Mutations in a minibinder against a Pseudomonas ATP-dependent endonuclease

The target was an ATP-dependent endonuclease from Pseudomonas, possibly a single domain of it.

Target sequence: MPPRTVRKTNQTILFAVEGDTELAFLTHVKGCYGGRDCNVSVRIRNARGHGPLGIVDALISGVRGKSYDFLAAMLDSDIPLCDESKRYFKRYGVTLFQSNPAIEGTILKLGNNRLLENAATGDCKRMLAKLYPGDSMDVRFYERHFNKEFIDANRGRVLLVDELIDYLTAPK

Starting binder sequence: MSLFEELMAIANEVMERNRGIQDPKKVAKLVAKALNKHPEVEVIKIIVRGNRLAFELRDREHPQYTIELVVRPKPKKQ

Folding the sequences together gives this model.
Amino acid sequence: MPPRTVRKTNQTILFAVEGDTELAFLTHVKGCYGGRDCNVSVRIRNARGHGPLGIVDALISGVRGKSYDFLAAMLDSDIPLCDESKRYFKRYGVTLFQSNPAIEGTILKLGNNRLLENAATGDCKRMLAKLYPGDSMDVRFYERHFNKEFIDANRGRVLLVDELIDYLTAPK
Amino acid sequence: MSLFEELMAIANEVMERNRGIQDPKKVAKLVAKALNKHPEVEVIKIIVRGNRLAFELRDREHPQYTIELVVRPKPKKQ
């Protein structure tokens, strides 16, 4: 009789984010779908708005002296990737979650808002502020406007969100 | 029923009718063809990632606006 496997092996993700809005959003989603009965541990590192190379630096710094099963990054598509960051992401198998044009666009789509096809980051930020009172760099903003029940019902509106939830609960 | 719900229903029906097709790109093209028959939208992008299909749709009446739709197969009934 084989021994009963009582404990799940915990998988570890190092997840770098571009700035404070991504940090707040990701922290909220992690809180909605993580927990003590989840076998995935996520460490989030904030690149603090220093672009794709800042993401690379956050990942390099984060792996110092530690081992992670998975590396991921959340960043905007409105800032082009440089060759150095592309090479790093490819070499180390970094899973990318890119918002178009920026995280505010992802949040607006989750909220069932149509976007201009060529919407700029500034347009998305202005629209988000108009439609949703509060500070989008604060986790409580998401607890208020995009709670777990809302996200569960609306994840089919945004590819990034649907994929992110699956990744945080069962990374590959 | 909202536009999103109508589009999701169209996509799910096509996926159910075509459960025997193993190539997800082929299923995605069939879904896109059905979505393109809807009077309000036009499919402008198809993304296939495993069993997940995603579509970007242009609003025909206001073509400066787009919507996303993400579809996954329903579990089989025993």

All structures and binding effects here were computed rather than measured, and may be mistaken.

The first candidate changed binder leucine 3 to isoleucine, isoleucine 47 to leucine and arginine 49 to histidine. In the prediction, these mutations made the binder less sticky than its parent, the starting design. On the first strand, His49 offered target Glu163 a hydrogen bond where arginine had formed a salt bridge, and Leu47 drew back from target Leu159. Position 3 stayed marginal, and binder Arg52 lost its bridge to Glu163. Weaker charge pairing was a plausible cause, and the parent was kept.

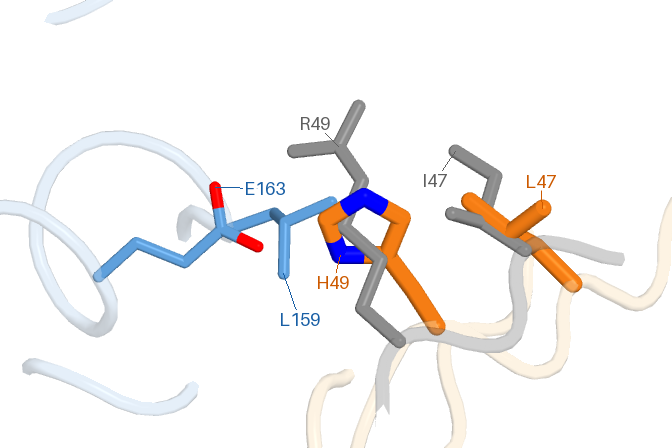
Arginine 49 to histidine and isoleucine 47 to leucine beside target Leu159 and Glu163, with old side chains gray, new ones orange and target residues blue. Here and below, any dashes link polar atoms that lie close in one sampled model; the text follows the consensus of the predictions, so the two can differ.

Next came binder histidine 62 to aspartate and arginine 72 to lysine, both in loops. The expected effect on affinity was beneficial. His62 had made no lasting contact, whereas Asp62 formed a salt bridge with target Arg114. Lys72 preserved the bridges to target Asp162 and Asp166. The new charge pair may explain the gain, although neither mutation was tested alone. This candidate became the parent.

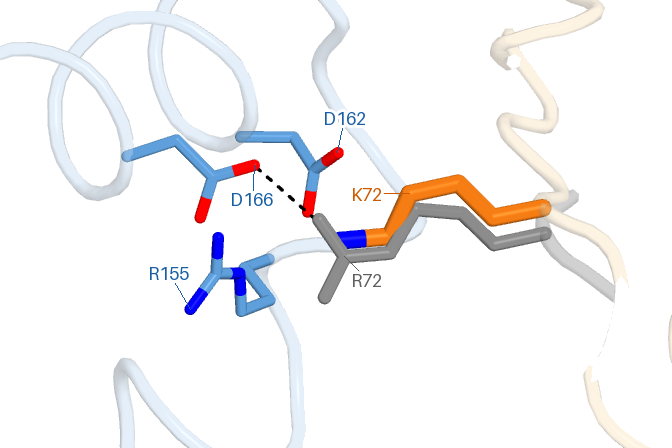
Arginine 72 to lysine beside target Arg155, Asp162 and Asp166.

With binder aspartate 62 to leucine and proline 63 to leucine built in, the target was predicted to find a far looser partner. No reliable bound arrangement emerged. Leucine could not replace the salt bridge from Asp62 to target Arg114, and removing Pro63, which only grazed target Glu117, may have loosened the loop. Both were discarded.

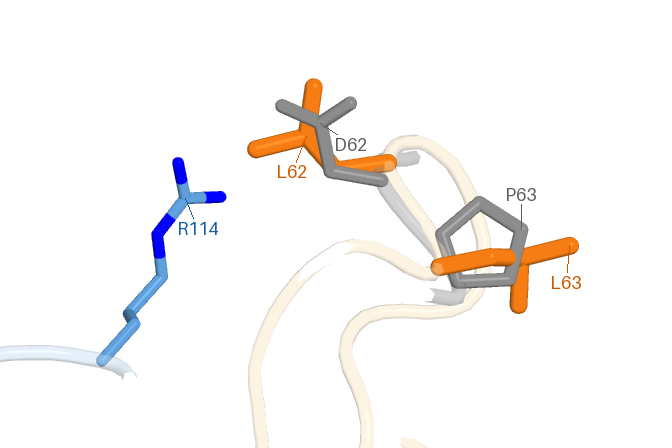
Aspartate 62 to leucine and proline 63 to leucine, laid onto the parent's pose near target Arg114.

Binder glutamine 22 to arginine, lysine 26 to glutamate and threonine 66 to valine probably left it binding far less tightly, according to the prediction. The candidate could not be placed with confidence. In the parent, only Thr66 among these had touched the target steadily, at Leu115 and Glu117. The contacts did not identify a cause, and the parent stood.

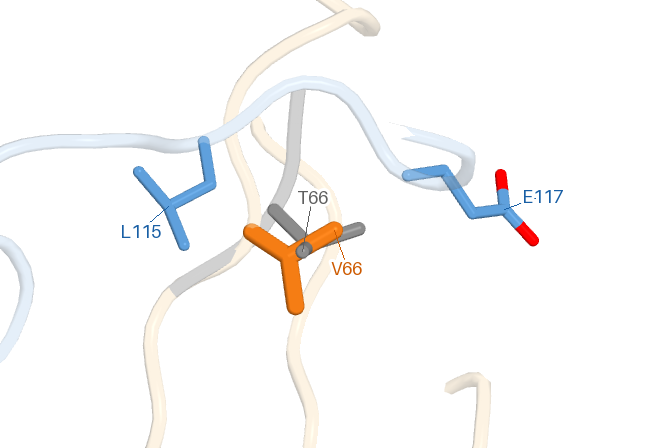
Threonine 66 to valine, laid onto the parent's pose near target Leu115 and Glu117.

The candidate carrying only threonine 66 to valine was modelled to engage the target about as strongly as the parent. On the binder's third strand, the similarly shaped valine kept the backbone hydrogen bond to target Leu115 and still rested against target Glu117. This suggested that the preceding loss involved the mutations at 22 or 26. The parent was unchanged.

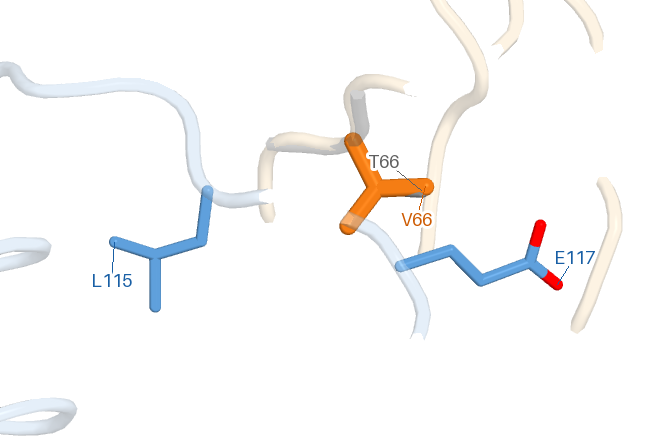
Threonine 66 to valine beside target Leu115 and Glu117.

With binder arginine 17 to glutamate, threonine 66 to valine and lysine 77 to proline in place, predicted engagement was better than the parent's. Position 17, in the first helix, and position 77, in the tail, had no persistent target contact before or after, and Val66 behaved like threonine. The contacts did not explain the gain. All three mutations were carried forward.

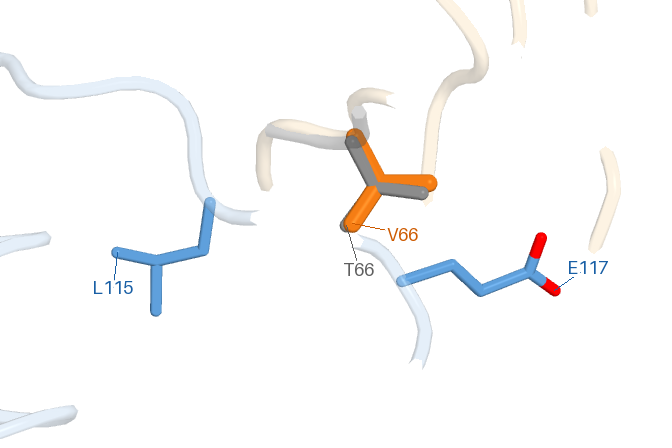
Threonine 66 to valine with target Leu115 and Glu117.

Methionine 8 to valine, arginine 49 to lysine and arginine 52 to glutamate rendered the modelled binder far less sticky toward the target. No dependable complex was obtained. Binder Arg52, on the second strand, had paired with target Asp162 and Asp166, so glutamate would put a negative charge against an acidic patch. That seemed a likelier cause than the charge-preserving Lys49 or the loss of Met8, which only brushed target Gly156. The parent was retained.

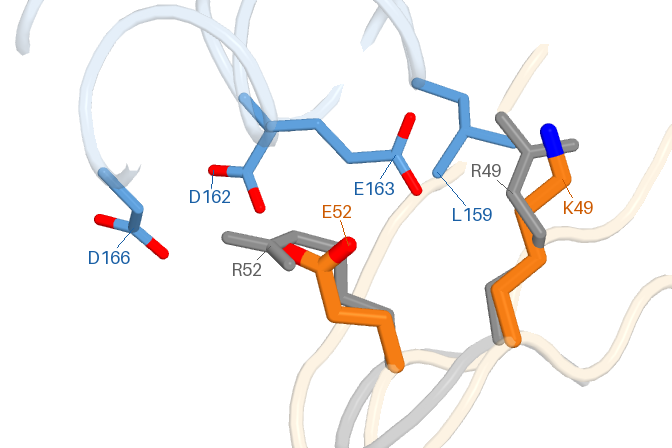
Arginine 52 to glutamate and arginine 49 to lysine, laid onto the parent's pose near target Leu159, Asp162, Glu163 and Asp166.

For binder isoleucine 67 to serine, the computed effect on affinity was beneficial. Ile67, on the third strand, had lain against target Arg114, and the small, polar serine gave up that contact. Elsewhere, binder Arg52 gained a salt bridge to target Glu163 and no longer sat close to the like-charged target Arg155, so the benefit may have been indirect. This became the parent.

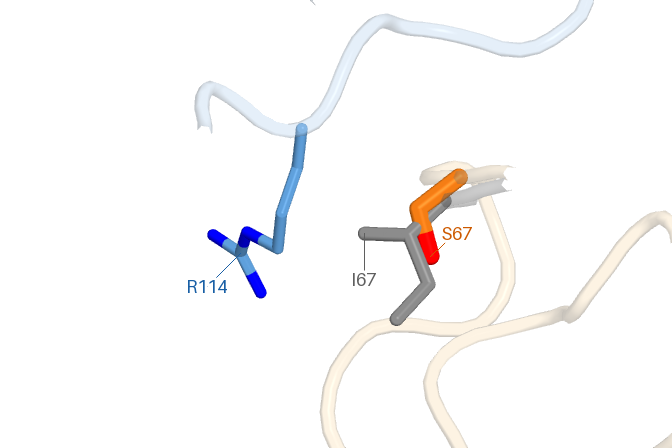
Isoleucine 67 to serine beside target Arg114.

When phenylalanine 4 to tryptophan and isoleucine 47 to methionine were engineered into the binder, the target was predicted to find it a looser partner. Trp4, in the first helix, still lay against target Gly156 and Arg157, and Met47 still met target Leu159. However, binder Arg49 lost its packing against target Glu163, and binder Arg52 came near target Arg155. The larger ring or the more flexible methionine may have disturbed the fit. Neither was kept.

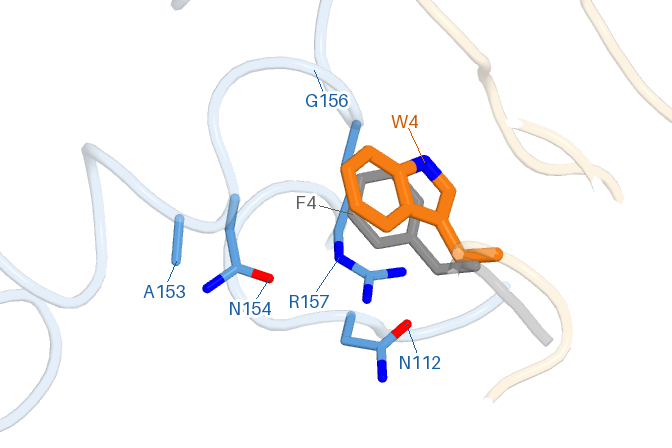
Phenylalanine 4 to tryptophan beside target Asn112, Ala153, Asn154, Gly156 and Arg157.

Phenylalanine 4 to asparagine, aspartate 59 to phenylalanine and leucine 69 to isoleucine were expected to leave the binder holding the target far less tightly. Asn4 hydrogen bonded to target Arg157 but no longer covered target Gly156. Phe59, on the second strand, leaned on target Arg114 in place of a salt bridge, and binder Asp62 lost its bridge to that arginine too. Position 69 remained peripheral. Losing both acidic partners of Arg114 plausibly contributed, and the candidate was dropped.

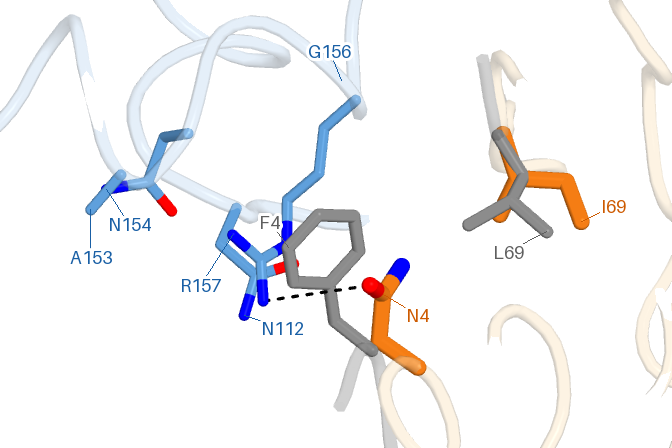
Phenylalanine 4 to asparagine and leucine 69 to isoleucine near target Gly156 and Arg157.

The arginine 58 to histidine variant of the binder engaged the target about as strongly as the parent in the prediction. Arg58, on the second strand, had formed a salt bridge with target Glu117, which the shorter histidine scarcely reached. That bridge apparently added little, as is common for charge pairs exposed to water. The parent kept its arginine.

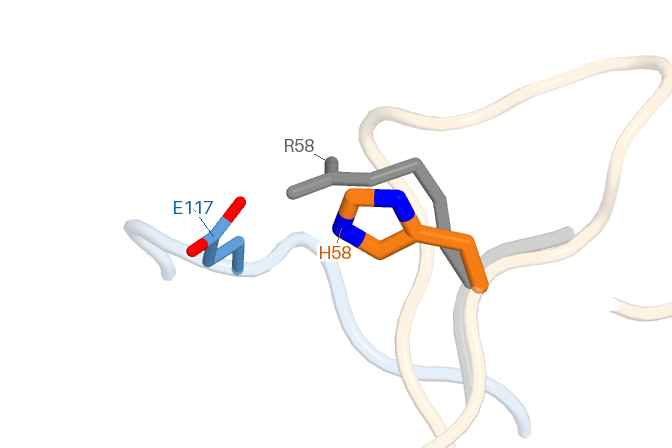
Arginine 58 to histidine beside target Glu117.

With binder arginine 49 to histidine alone in place, modelled engagement was worse than the parent's. The mostly neutral histidine again traded the salt bridge with target Glu163 for a hydrogen bond. Other binder residues lost contacts as well: Ile47 left target Leu159, Arg52 lost its bridge to Glu163, and Lys72 lost its bridge to target Asp162. A long, positive side chain at 49 thus seemed to support the surrounding network. The mutation was not adopted.

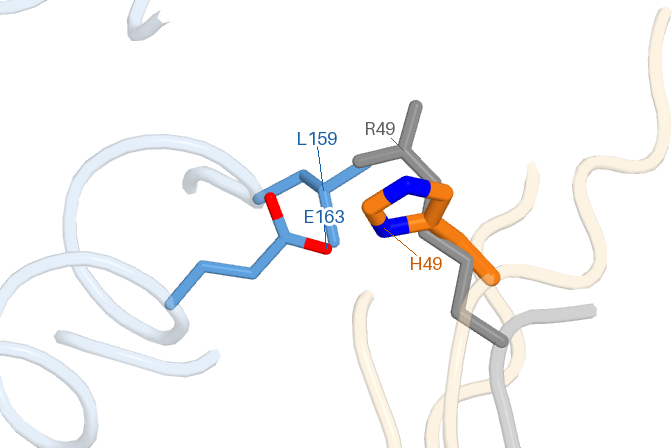
Arginine 49 to histidine beside target Leu159 and Glu163.

Arginine 52 to aspartate, valine 66 to threonine and leucine 69 to histidine made the binder far less sticky by computation. Its position on the target was uncertain. In the parent, Arg52 had bridged target Asp162, Glu163 and Asp166, all of which would repel aspartate. Threonine had been tolerated at 66, and Leu69 had hardly touched the target, so the charge reversal was the leading suspect, though His69 might have upset the fold. The parent stayed.

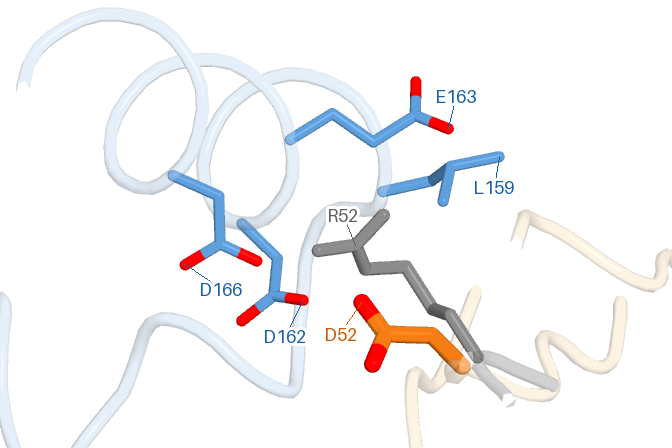
Arginine 52 to aspartate, laid onto the parent's pose near target Leu159, Asp162, Glu163 and Asp166.

Another candidate combined binder arginine 58 to leucine with valine 70 to phenylalanine. The predicted effect on affinity was strongly detrimental. Val70, on the third strand, had nestled against target Gly156, Val158, Leu159 and Asp162. Phe70 reached these and target Arg155, but lost the backbone hydrogen bond to Gly156, while binder contacts with target Glu163 thinned. Leu58 gave up the bridge to target Glu117, which had earlier seemed dispensable, so crowding by the ring was the likelier cause. Both were set aside.

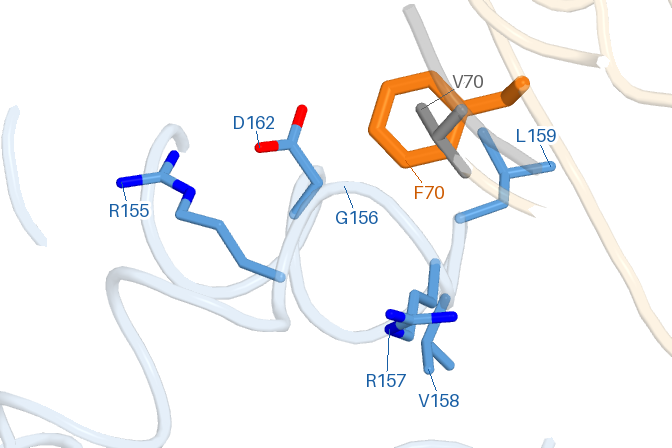
Valine 70 to phenylalanine among target Arg155, Gly156, Arg157, Val158, Leu159 and Asp162.

Given binder phenylalanine 4 to glutamate, arginine 52 to aspartate and glutamine 64 to asparagine, the target was expected to find a much looser partner. No trustworthy placement resulted. Asp52 would again face the acidic patch, and Glu4 removed the ring that had covered target Gly156 and Arg157. Asn64 shortened a loop residue that had rested on target Leu116. Any of these could have contributed, and none was carried forward.

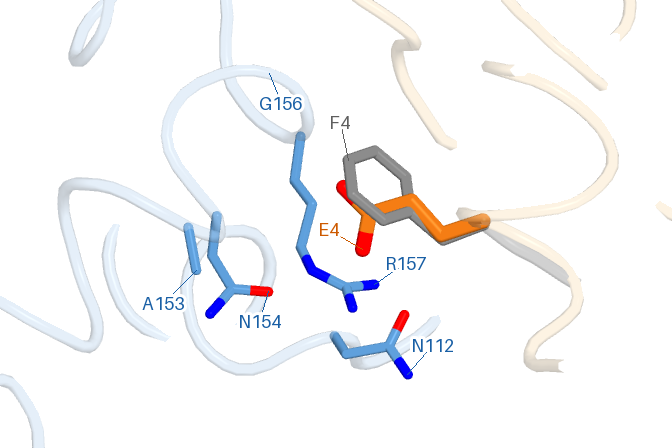
Phenylalanine 4 to glutamate, laid onto the parent's pose near target Gly156 and Arg157.

Arginine 52 to lysine, arginine 58 to leucine and lysine 72 to methionine left the modelled binder holding on far less tightly. Lys52 kept the bridges to target Asp162 and Asp166 but not to Glu163. Met72 touched Asp162 without pairing with either aspartate, and Leu58 let go of target Glu117. Removing so much charge pairing together probably explained the loss. The parent remained.

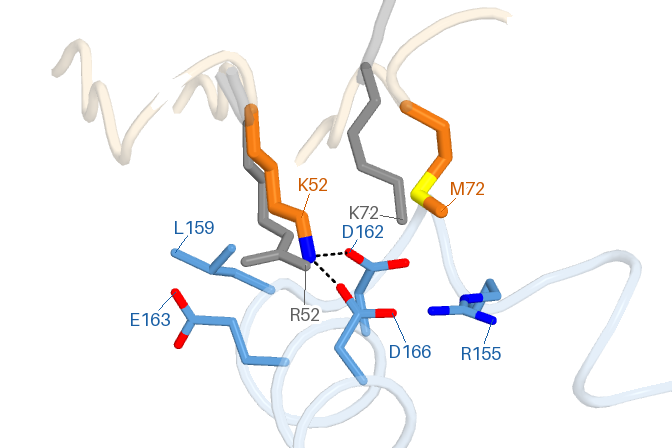
Arginine 52 to lysine and lysine 72 to methionine beside target Arg155, Leu159, Asp162, Glu163 and Asp166.

The binder variant with aspartate 59 to methionine and glutamate 68 to lysine was predicted to engage the target far less strongly than the parent. It yielded no convincing complex. Glu68, on the third strand, had paired with target Lys109 and hydrogen bonded to the backbone of target Leu159. Lysine there would likely repel Lys109, and Met59 could not form the salt bridge to target Arg114. Both mutations were rejected.

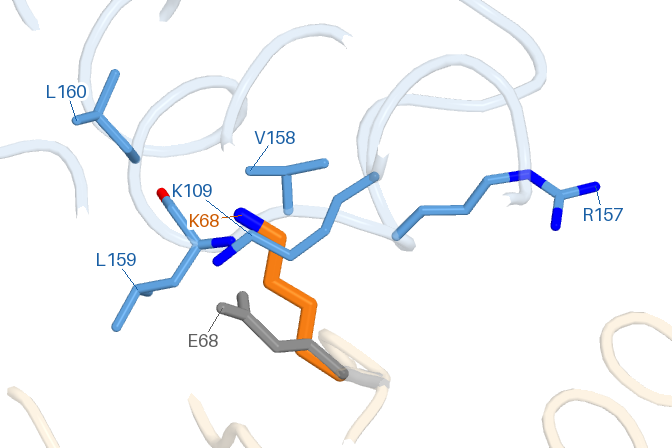
Glutamate 68 to lysine, laid onto the parent's pose near target Lys109, Val158 and Leu159.

The best design overall was the eighth candidate, predicted to bind far better than the start. It carried arginine 17 to glutamate, histidine 62 to aspartate, threonine 66 to valine, isoleucine 67 to serine, arginine 72 to lysine and lysine 77 to proline.

Final binder sequence: MSLFEELMAIANEVMEENRGIQDPKKVAKLVAKALNKHPEVEVIKIIVRGNRLAFELRDREDPQYVSELVVKPKPKPQ

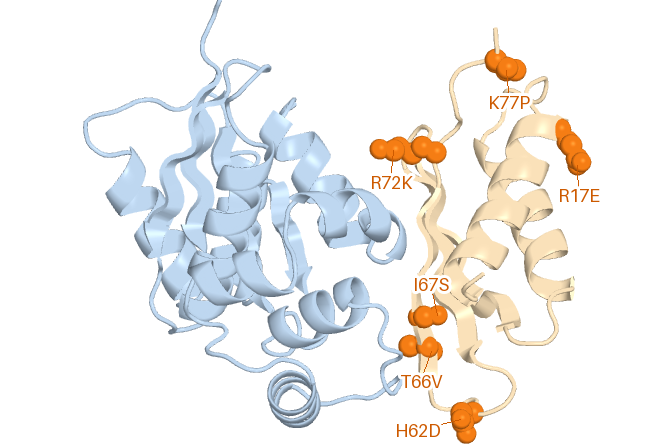
The final complex, with the target pale blue, the binder pale orange and side chains that differ from the start as orange spheres.

The predictions favored a binder whose backbone at positions 64, 66 and 70 hydrogen bonded to target Glu117, Leu115 and Gly156, with complementary charges around it. Binder Arg49, Arg52 and Lys72 faced the acidic target helix bearing Asp162, Glu163 and Asp166. Binder Asp59 and Asp62 met target Arg114, and binder Glu68 met target Lys109. Nonpolar packing came from binder Phe4 on target Gly156 and Arg157, and from binder Ile47 and the compact Val70 around target Leu159. Serine was preferred to isoleucine at binder position 67, while 58 tolerated histidine and 66 took threonine or valine.

The predictions disfavored histidine at binder position 49. They also went against candidates with an acid at 52, lysine at 68, nonpolar residues at 59, 62 or 72, a bulky ring at 70 or a replacement for Phe4, although each of those was tried only alongside other mutations.